The target was a nucleoid-associated protein of the YbaB/EbfC family from Mycobacteriales.

Target sequence, possibly a single domain of the protein: MLAEVDEQREQLRAAAQELNSATVEVTSTDRLVRVVVNARGMLTDLHIDPLALRRHRADQLATLIRNLVERADGELTSRRNQLVTAIVQDQGPHLRDLD

Starting nanobody, numbered sequentially along the chain: EVQLVESGGGLVQPGGSLRLSCAASGRISSDNSMAWYRQAPGKGRELVAGISSDGSTNYADSVKGRFTISRDNAKNTLYLQMNSLRPEDTAVYYCVALLPLSPGGRPNTIRIQDYWGQGTLVTVSS

Co-folded model of the target and the binder:
Amino acid sequence: MLAEVDEQREQLRAAAQELNSATVEVTSTDRLVRVVVNARGMLTDLHIDPLALRRHRADQLATLIRNLVERADGELTSRRNQLVTAIVQDQGPHLRDLD
Amino acid sequence: EVQLVESGGGLVQPGGSLRLSCAASGRISSDNSMAWYRQAPGKGRELVAGISSDGSTNYADSVKGRFTISRDNAKNTLYLQMNSLRPEDTAVYYCVALLPLSPGGRPNTIRIQDYWGQGTLVTVSS
């Protein structure tokens, strides 16, 4: 019992550390725009296919990028909440679901 | 072959209520984060409400206390209950889903693809 609890705690600690160093990549539906956001919510990479510049006005593209960043940040937040929920519910074996 | 089909929009008087539905199919399940966005005439798309895979929800300040996002996992359907509607809620409402992609070239990176429905028009007018 104590050995199992210690193993679960270490798995949760490792998962939290992985999330703190993780990034989230979100790609737009048409696959022409891609953003990468780090665990601090910072945009660290942005790819815009030249075709996106032909299909979108500047304001549309700006809104698209903002929405992608918002969703990327939200996804990492959601995964952190899942980890916190697993700790509170003592469900340590679910750490693999955070990948 | 992800599909999101919104319904339930229409014309309603101020103070009224509507319930929007988004039928999801393909690779979308309760394990995926989903959201409602809206676009008013002449404005950009904005987040209205989101629901994460763990069931937690978030709302734009402008709709808190009036709108409720929910999901029926058995029907694979996302809902938005809109109460106390105001003229400024007039917009096209879009259903959005976030699906994981296979791990790719960048290590330690969570890869996701967003999908948008076609939208449903809500008009709040006296």

All structures and effects on binding described here came from computational prediction, not from laboratory measurement.

The first step, S52G in CDR2, gave a better predicted binder than the starting nanobody. Position 52 only grazed the target's Ser78, with or without its side chain, while the binder's Gln113 in CDR3 gained a hydrogen bond to the backbone of target Thr29. Glycine may have let the nanobody settle differently, but the local contacts did not explain the gain. This variant became the working design.

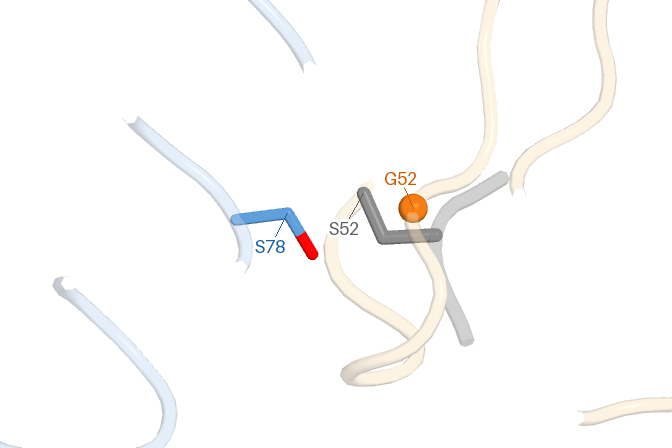
S52G beside target Ser78, with the old side chain in gray, the new residue in orange and the target's residues in blue. Only one of the repeated predictions is pictured each time, with dashes for its possible hydrogen bonds; a bond that most other predictions lack is treated as absent in the text.

L101F+Y115R, both in CDR3, ranked worse than the working design and was discarded. The binder's Leu101 had brushed target Thr27, whereas phenylalanine found no lasting contact, and position 115 stayed at the fringe of target Thr29. In the framework, the backbone of Arg45 lost its hydrogen bond to target Arg66. The decline could not be assigned to either mutation alone.

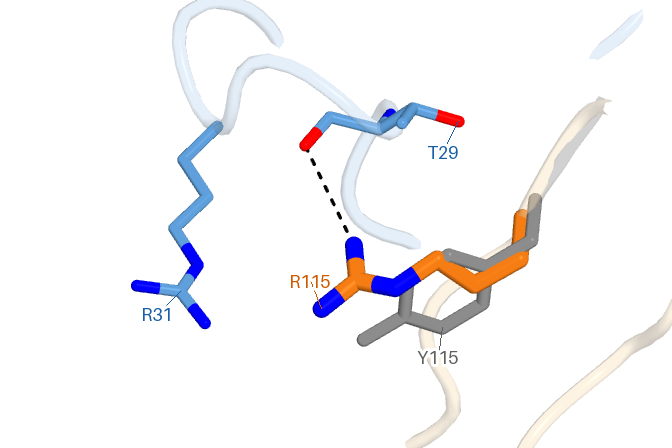
Y115R with target Thr29 and Arg31.

With S53G+D54G, the nanobody was expected to be a stronger binder. The backbone hydrogen bond from position 53 moved from target Gln82 to target Ser78. The binder's Asp54 had hydrogen-bonded to Ser78 and rested against both of these target residues, but Gly54 only skimmed Gln82, and binder Val96 also lost its packing against target Arg71. Since the ranking rose as contacts were shed, a smaller, more flexible CDR2 may have fitted this helix with less strain. Both mutations were carried forward, their separate effects unknown.

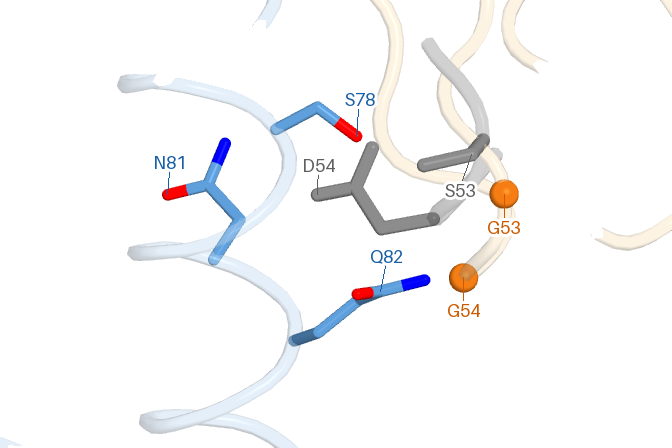
S53G+D54G with target Ser78, Asn81 and Gln82.

The next step, I28T+N108G, produced a poorer predicted binder and was not kept. Position 28 in CDR1 had no persistent contact in either form. In CDR3, Asn108 had hydrogen-bonded to target Ser21 and to the backbone of target Glu18 and Ser21, while lying against target Ala22. Glycine retained only the main-chain hydrogen bond with target Thr23. Loss of the amide was the likelier cause, although this step did not isolate it.

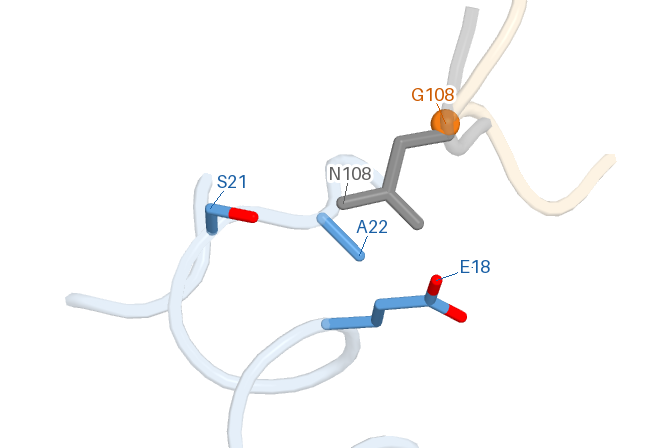
N108G with target Glu18, Ser21 and Ala22.

N108S on its own ranked far worse, and Asn108 stayed. The variant could not be placed on the target with confidence, so its contacts were unknown. Serine is polar but shorter than asparagine, and its hydroxyl probably could not reproduce the amide's bonds to the end of the target helix at Glu18 and Ser21.

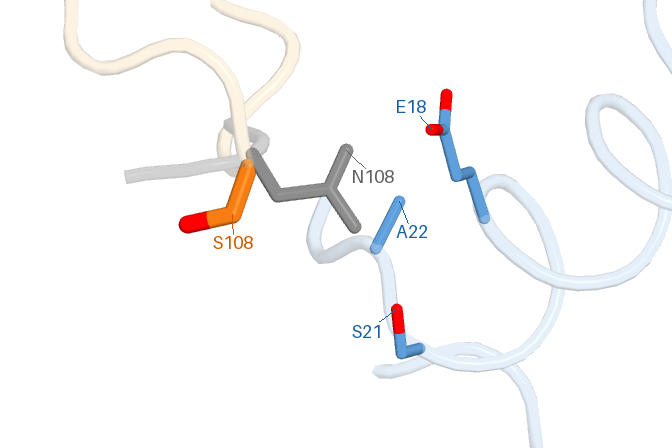
N108S with target Glu18, Ser21 and Ala22.

S56H+R111K was expected to be a weaker binder and was set aside. In CDR2, His56 added a hydrogen bond to target Asn81, which serine had simply leaned against. In CDR3, Lys111 still lay against target Glu25 but lacked the salt bridge that arginine had made. Lysine keeps the charge without arginine's reach or broad guanidinium group, so this loss may have outweighed the new bond, though neither mutation was tested alone.

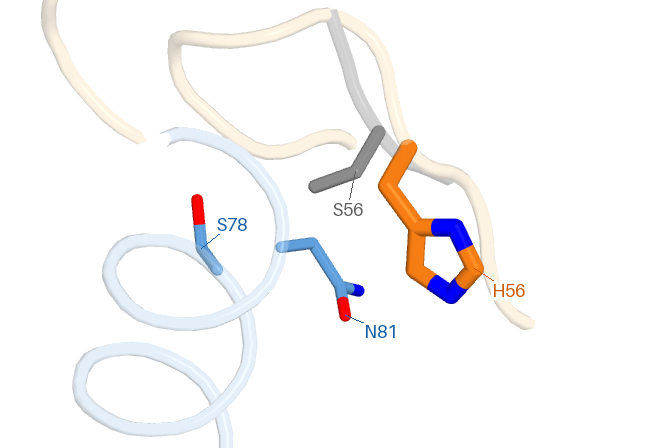
S56H with target Ser78 and Asn81.

I112L in CDR3 ranked better and joined the working design. Leucine preserved the main-chain hydrogen bonds with Glu25 and Thr27 of the target strand and the packing against target Val26 and Glu75, but gave up contact with target Val24. Nearby, the binder's Asp114 came to rest against target Ser28 and Leu68, while losing its side-chain hydrogen bonds to target Thr29 and its packing against target Arg71. Moving the branch of the hydrophobic side chain may have seated this stretch more comfortably, but no single contact accounted for the gain.

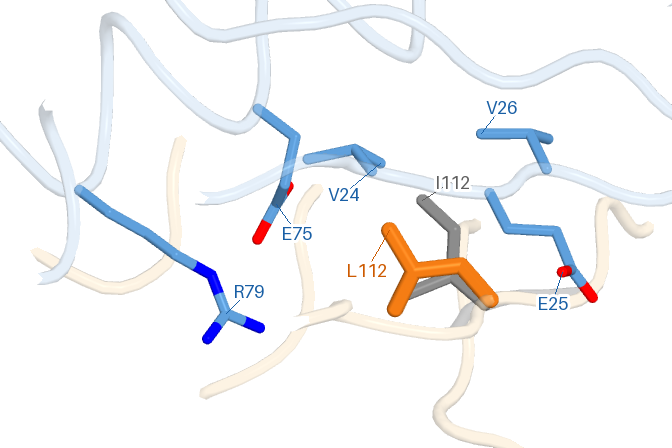
I112L with target Val24, Glu25, Val26, Glu75 and Arg79.

G105A left the ranking about the same and was not adopted. Neither glycine nor alanine at this CDR3 position held a contact with the target, and the loop apparently had room for the methyl group.

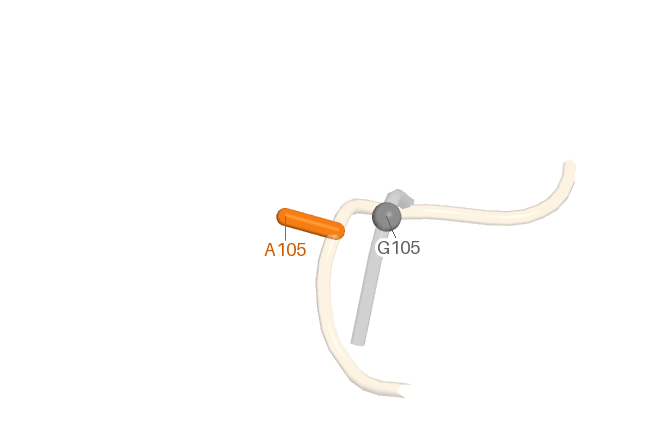
G105A, with no target residue near enough to be drawn.

S29T in CDR1 gave a comparable predicted binder, and the working design stood. The binder's residue 29 had no stable target partner before or after. The backbone of framework Arg45 gained a hydrogen bond to target Asn67, without evident benefit.

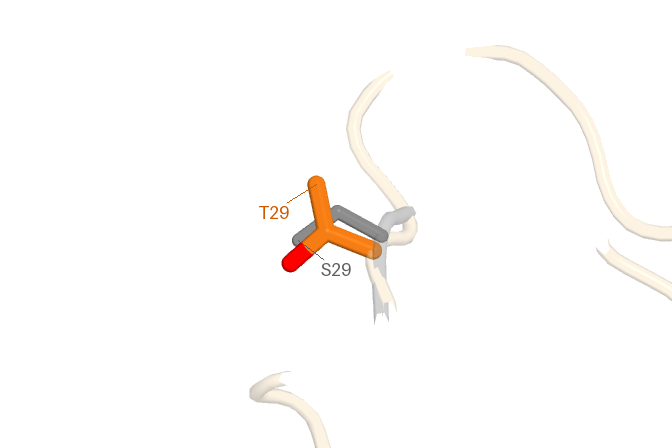
S29T, with no target residue close enough to appear.

D114S yielded a far poorer predicted binder and was rejected. In CDR3, Asp114 had formed a salt bridge with target Arg71, nestled against target Ser28 and Leu68, and used its backbone to bond with target Thr27 and Thr29. No reliable binding arrangement emerged for the serine variant. Serine could in principle make the same backbone bonds, which suggested that the carboxylate was the important loss.

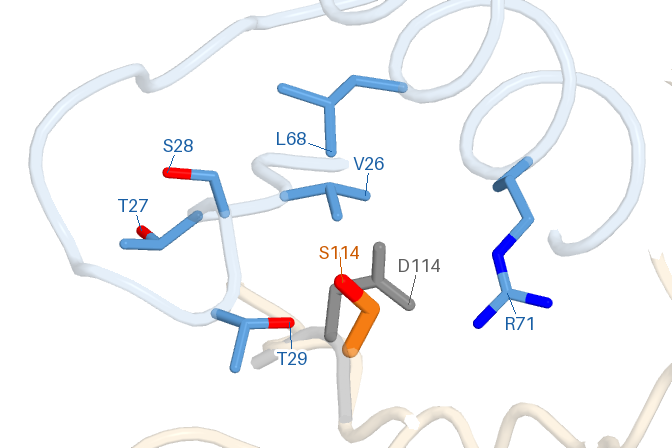
D114S, overlaid on the working design's pose, with target residues including Thr27, Ser28, Leu68 and Arg71.

At the neighbouring position, Q113P ranked far worse and was dropped. The binder's Gln113 had lain against target Thr27 and Arg31, hydrogen-bonding to that arginine and to the backbone of target Ser28 and Thr29. With proline, the nanobody's placement became uncertain. Proline lacks the side-chain amide and restricts the backbone, so it may also have distorted the strand pairing made by the residues on either side.

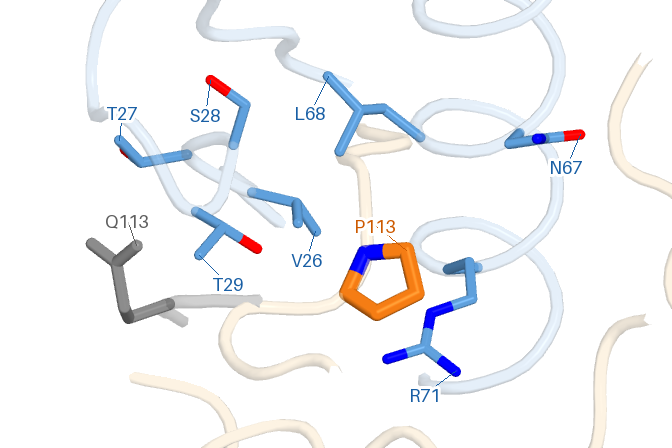
Q113P, overlaid on the working design's pose, with target residues including Thr27, Ser28 and Thr29.

G52A+N108S was expected to be a far weaker binder, and neither mutation was retained. The binder's Ala52, like glycine, hardly met target Ser78. This time Ser108 could be placed, and it kept only the main-chain bond with target Thr23. Also lost were the hydrogen bond from binder Ser56 to target Ser78 and the salt bridge from binder Arg106 to target Asp45. The earlier result for N108S alone pointed to that mutation, without excluding a cost from alanine.

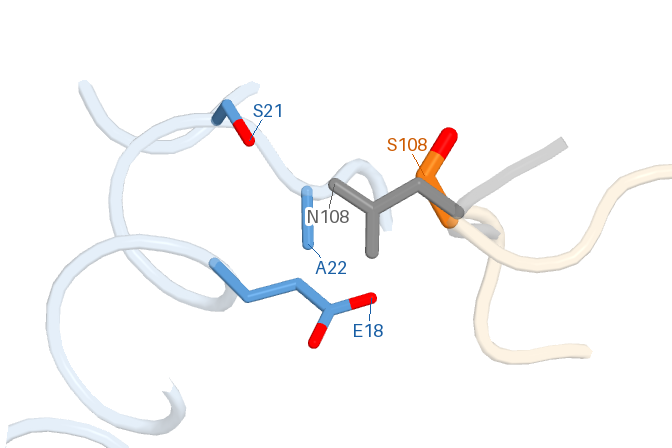
N108S in the double mutant, with target Glu18, Ser21 and Ala22.

D114Y ranked far worse, leaving the working design unchanged. The prediction gave no trustworthy position for this variant on the target. Tyrosine removed the charge that had paired with target Arg71 and introduced a bulky ring where aspartate had fitted against target Ser28 and Leu68. Since a small and a large neutral residue both fared badly, the missing charge was the simplest shared explanation.

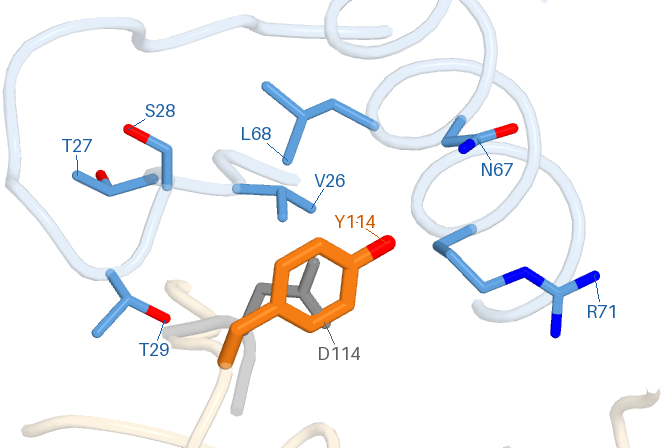
D114Y with target residues including Ser28, Thr29, Leu68 and Arg71.

I110K made the nanobody a far poorer predicted binder and was discarded. In CDR3, Ile110 had paired its backbone with target Thr23 and Glu25 and set its side chain against target Val24 and Arg79. The lysine variant had no dependable pose. A positive charge was probably unwelcome between a hydrophobic valine and an arginine, and lysine also favors a strand conformation less than isoleucine does.

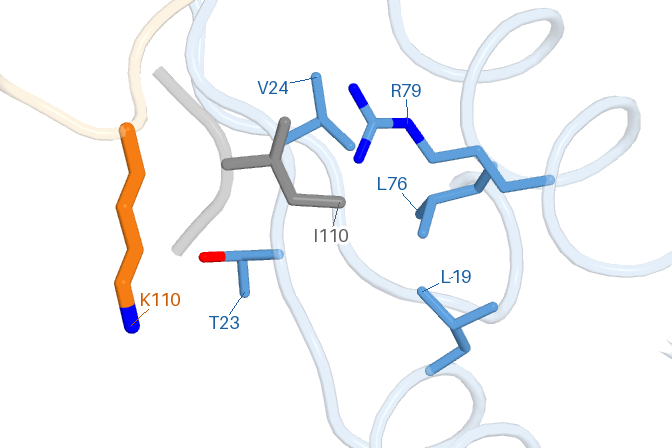
I110K, overlaid on the working design's pose, with target Leu19, Thr23, Val24, Leu76 and Arg79.

The following step, N108Y, ranked worse and was not kept. The binder's Tyr108 held the main-chain bond with target Thr23 but lost the contacts with target Glu18, Ser21 and Ala22. A larger residue thus failed to replace asparagine, as smaller ones had, implying that the site depended on the amide's particular length and hydrogen-bonding geometry.

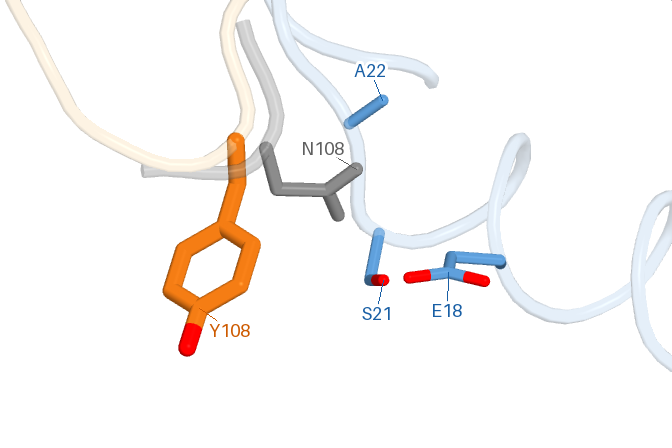
N108Y with target Glu18, Ser21 and Ala22.

L98H, near the base of CDR3, was expected to be a far weaker binder and was rejected. Leucine had sat against target Val26 and Arg71. Histidine stayed against the arginine and hydrogen-bonded to it, but left the valine, and the nanobody shifted on the target. The binder's Ser33 and Tyr37 lost their hydrogen bonds to target Glu75 and Glu70, respectively. New contacts, including a hydrogen bond from binder Asp31 to target Gln82, did not compensate. The rigid, polar ring probably could not fit without displacing the surrounding interface.

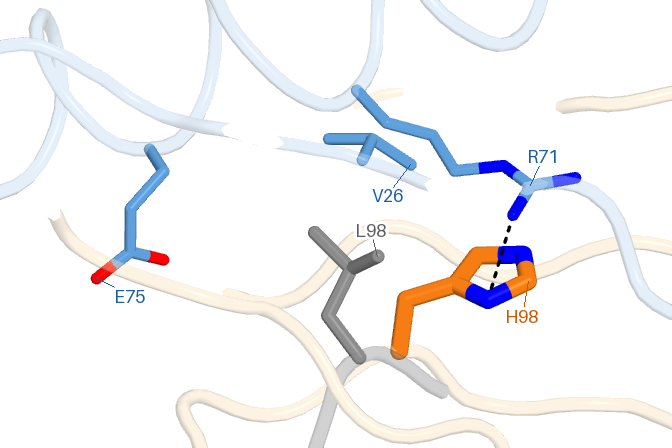
L98H with target Val26, Arg71 and Glu75.

V96S, also at the base of CDR3, ranked about the same and was not carried forward. Serine hydrogen-bonded to target Arg71, which valine had scarcely reached, and binder Asp114 regained hydrogen bonds to target Thr29. However, binder Tyr37 lost its bond to target Glu70, and binder Leu112 and Asp114 drew away from target Val26 and Leu68, respectively. Gains and losses appeared to cancel.

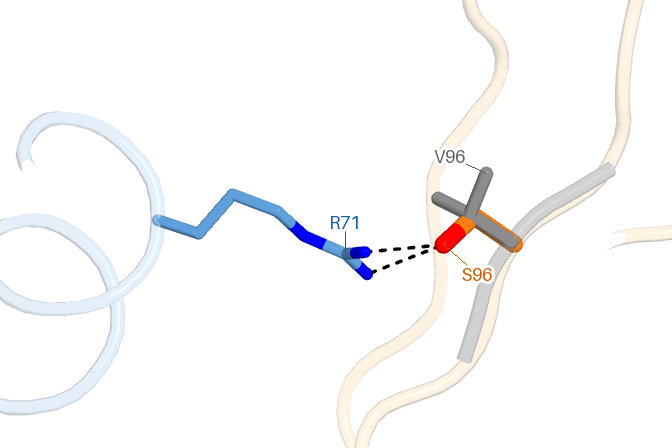
V96S with target Arg71.

The reversion G52S made no clear difference to predicted binding, so Gly52 remained. The restored serine hydrogen-bonded to target Ser78 as binder Ser56 stopped doing so, and binder Arg106 came near the like-charged target Arg34. The earlier advantage of glycine may have depended on context, since positions 53 and 54 had by now become glycines too.

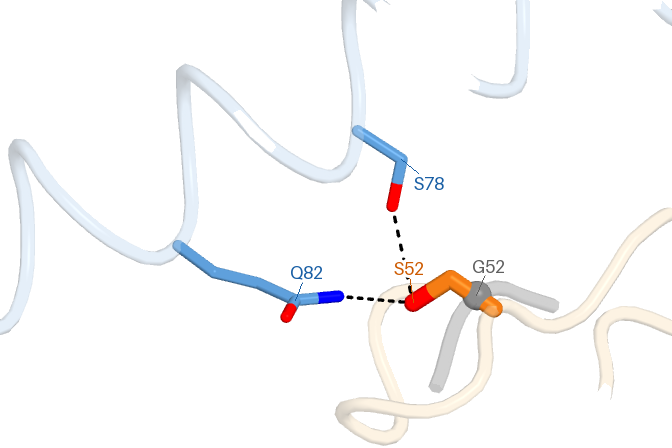
G52S with target Ser78 and Gln82.

L98T ranked roughly level with the working design and was not adopted. Threonine stayed against target Arg71 but lost target Val26, while binder Leu112 picked up contact with target Val24. Histidine had also lost Val26, so its large penalty more plausibly arose from its ring and the shifted pose than from that missing contact alone.

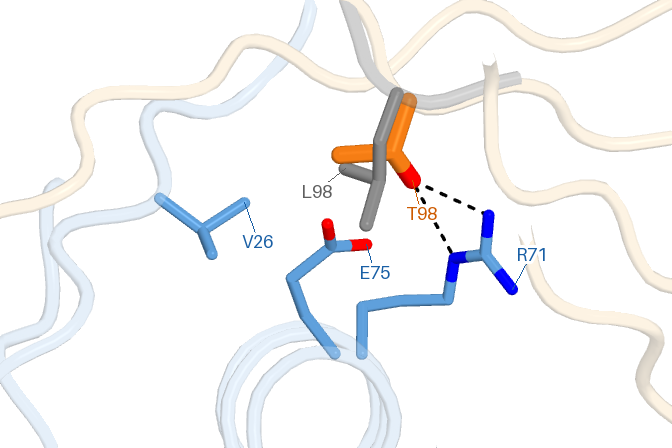
L98T with target Val26, Arg71 and Glu75.

The best design overall carried S52G+S53G+D54G+I112L. It ranked far better than the starting nanobody, and its interface was predicted with confidence.

Final sequence: EVQLVESGGGLVQPGGSLRLSCAASGRISSDNSMAWYRQAPGKGRELVAGIGGGGSTNYADSVKGRFTISRDNAKNTLYLQMNSLRPEDTAVYYCVALLPLSPGGRPNTIRLQDYWGQGTLVTVSS

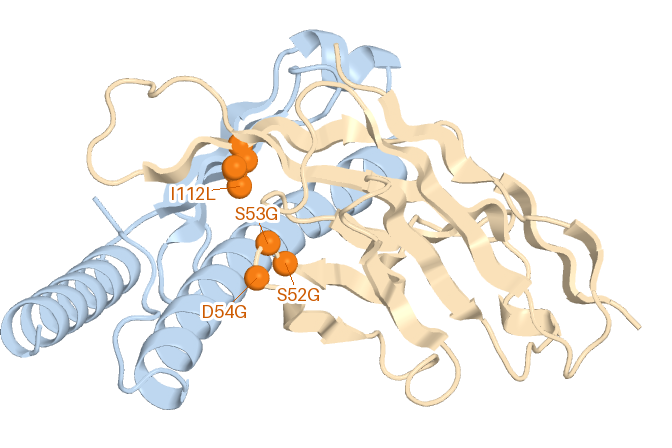
The whole final complex, with the target in pale blue, the binder in pale orange and the side chains that differ from the start as orange spheres.

Taken together, the predictions favored a binder whose CDR3, from position 108 to 114, paired backbone to backbone with the target strand from Thr23 to Thr27. Along this stretch they favored asparagine at 108 for the target helix end at Glu18 and Ser21, hydrophobic isoleucine at 110 against target Val24, and leucine over isoleucine at 112. Glutamine at 113 suited the target loop from Ser28 to Arg31, and aspartate at 114 supplied a negative charge for target Arg71. The binder's Arg106 and Arg111 added salt bridges to target Asp45 and Glu25, although their individual value was not established.

Against the target helices, the predictions favored a small, glycine-rich CDR2, leucine or threonine at 98, and a pose that let binder Ser33 and Tyr37 reach target Glu75 and Glu70. Small changes at binder positions 29 and 105, outside the contact surface, offered nothing. The changes to avoid, by these predictions, were replacing the amide at 108, putting a positive charge at 110 or proline at 113, removing the charge at 114, and placing histidine at 98.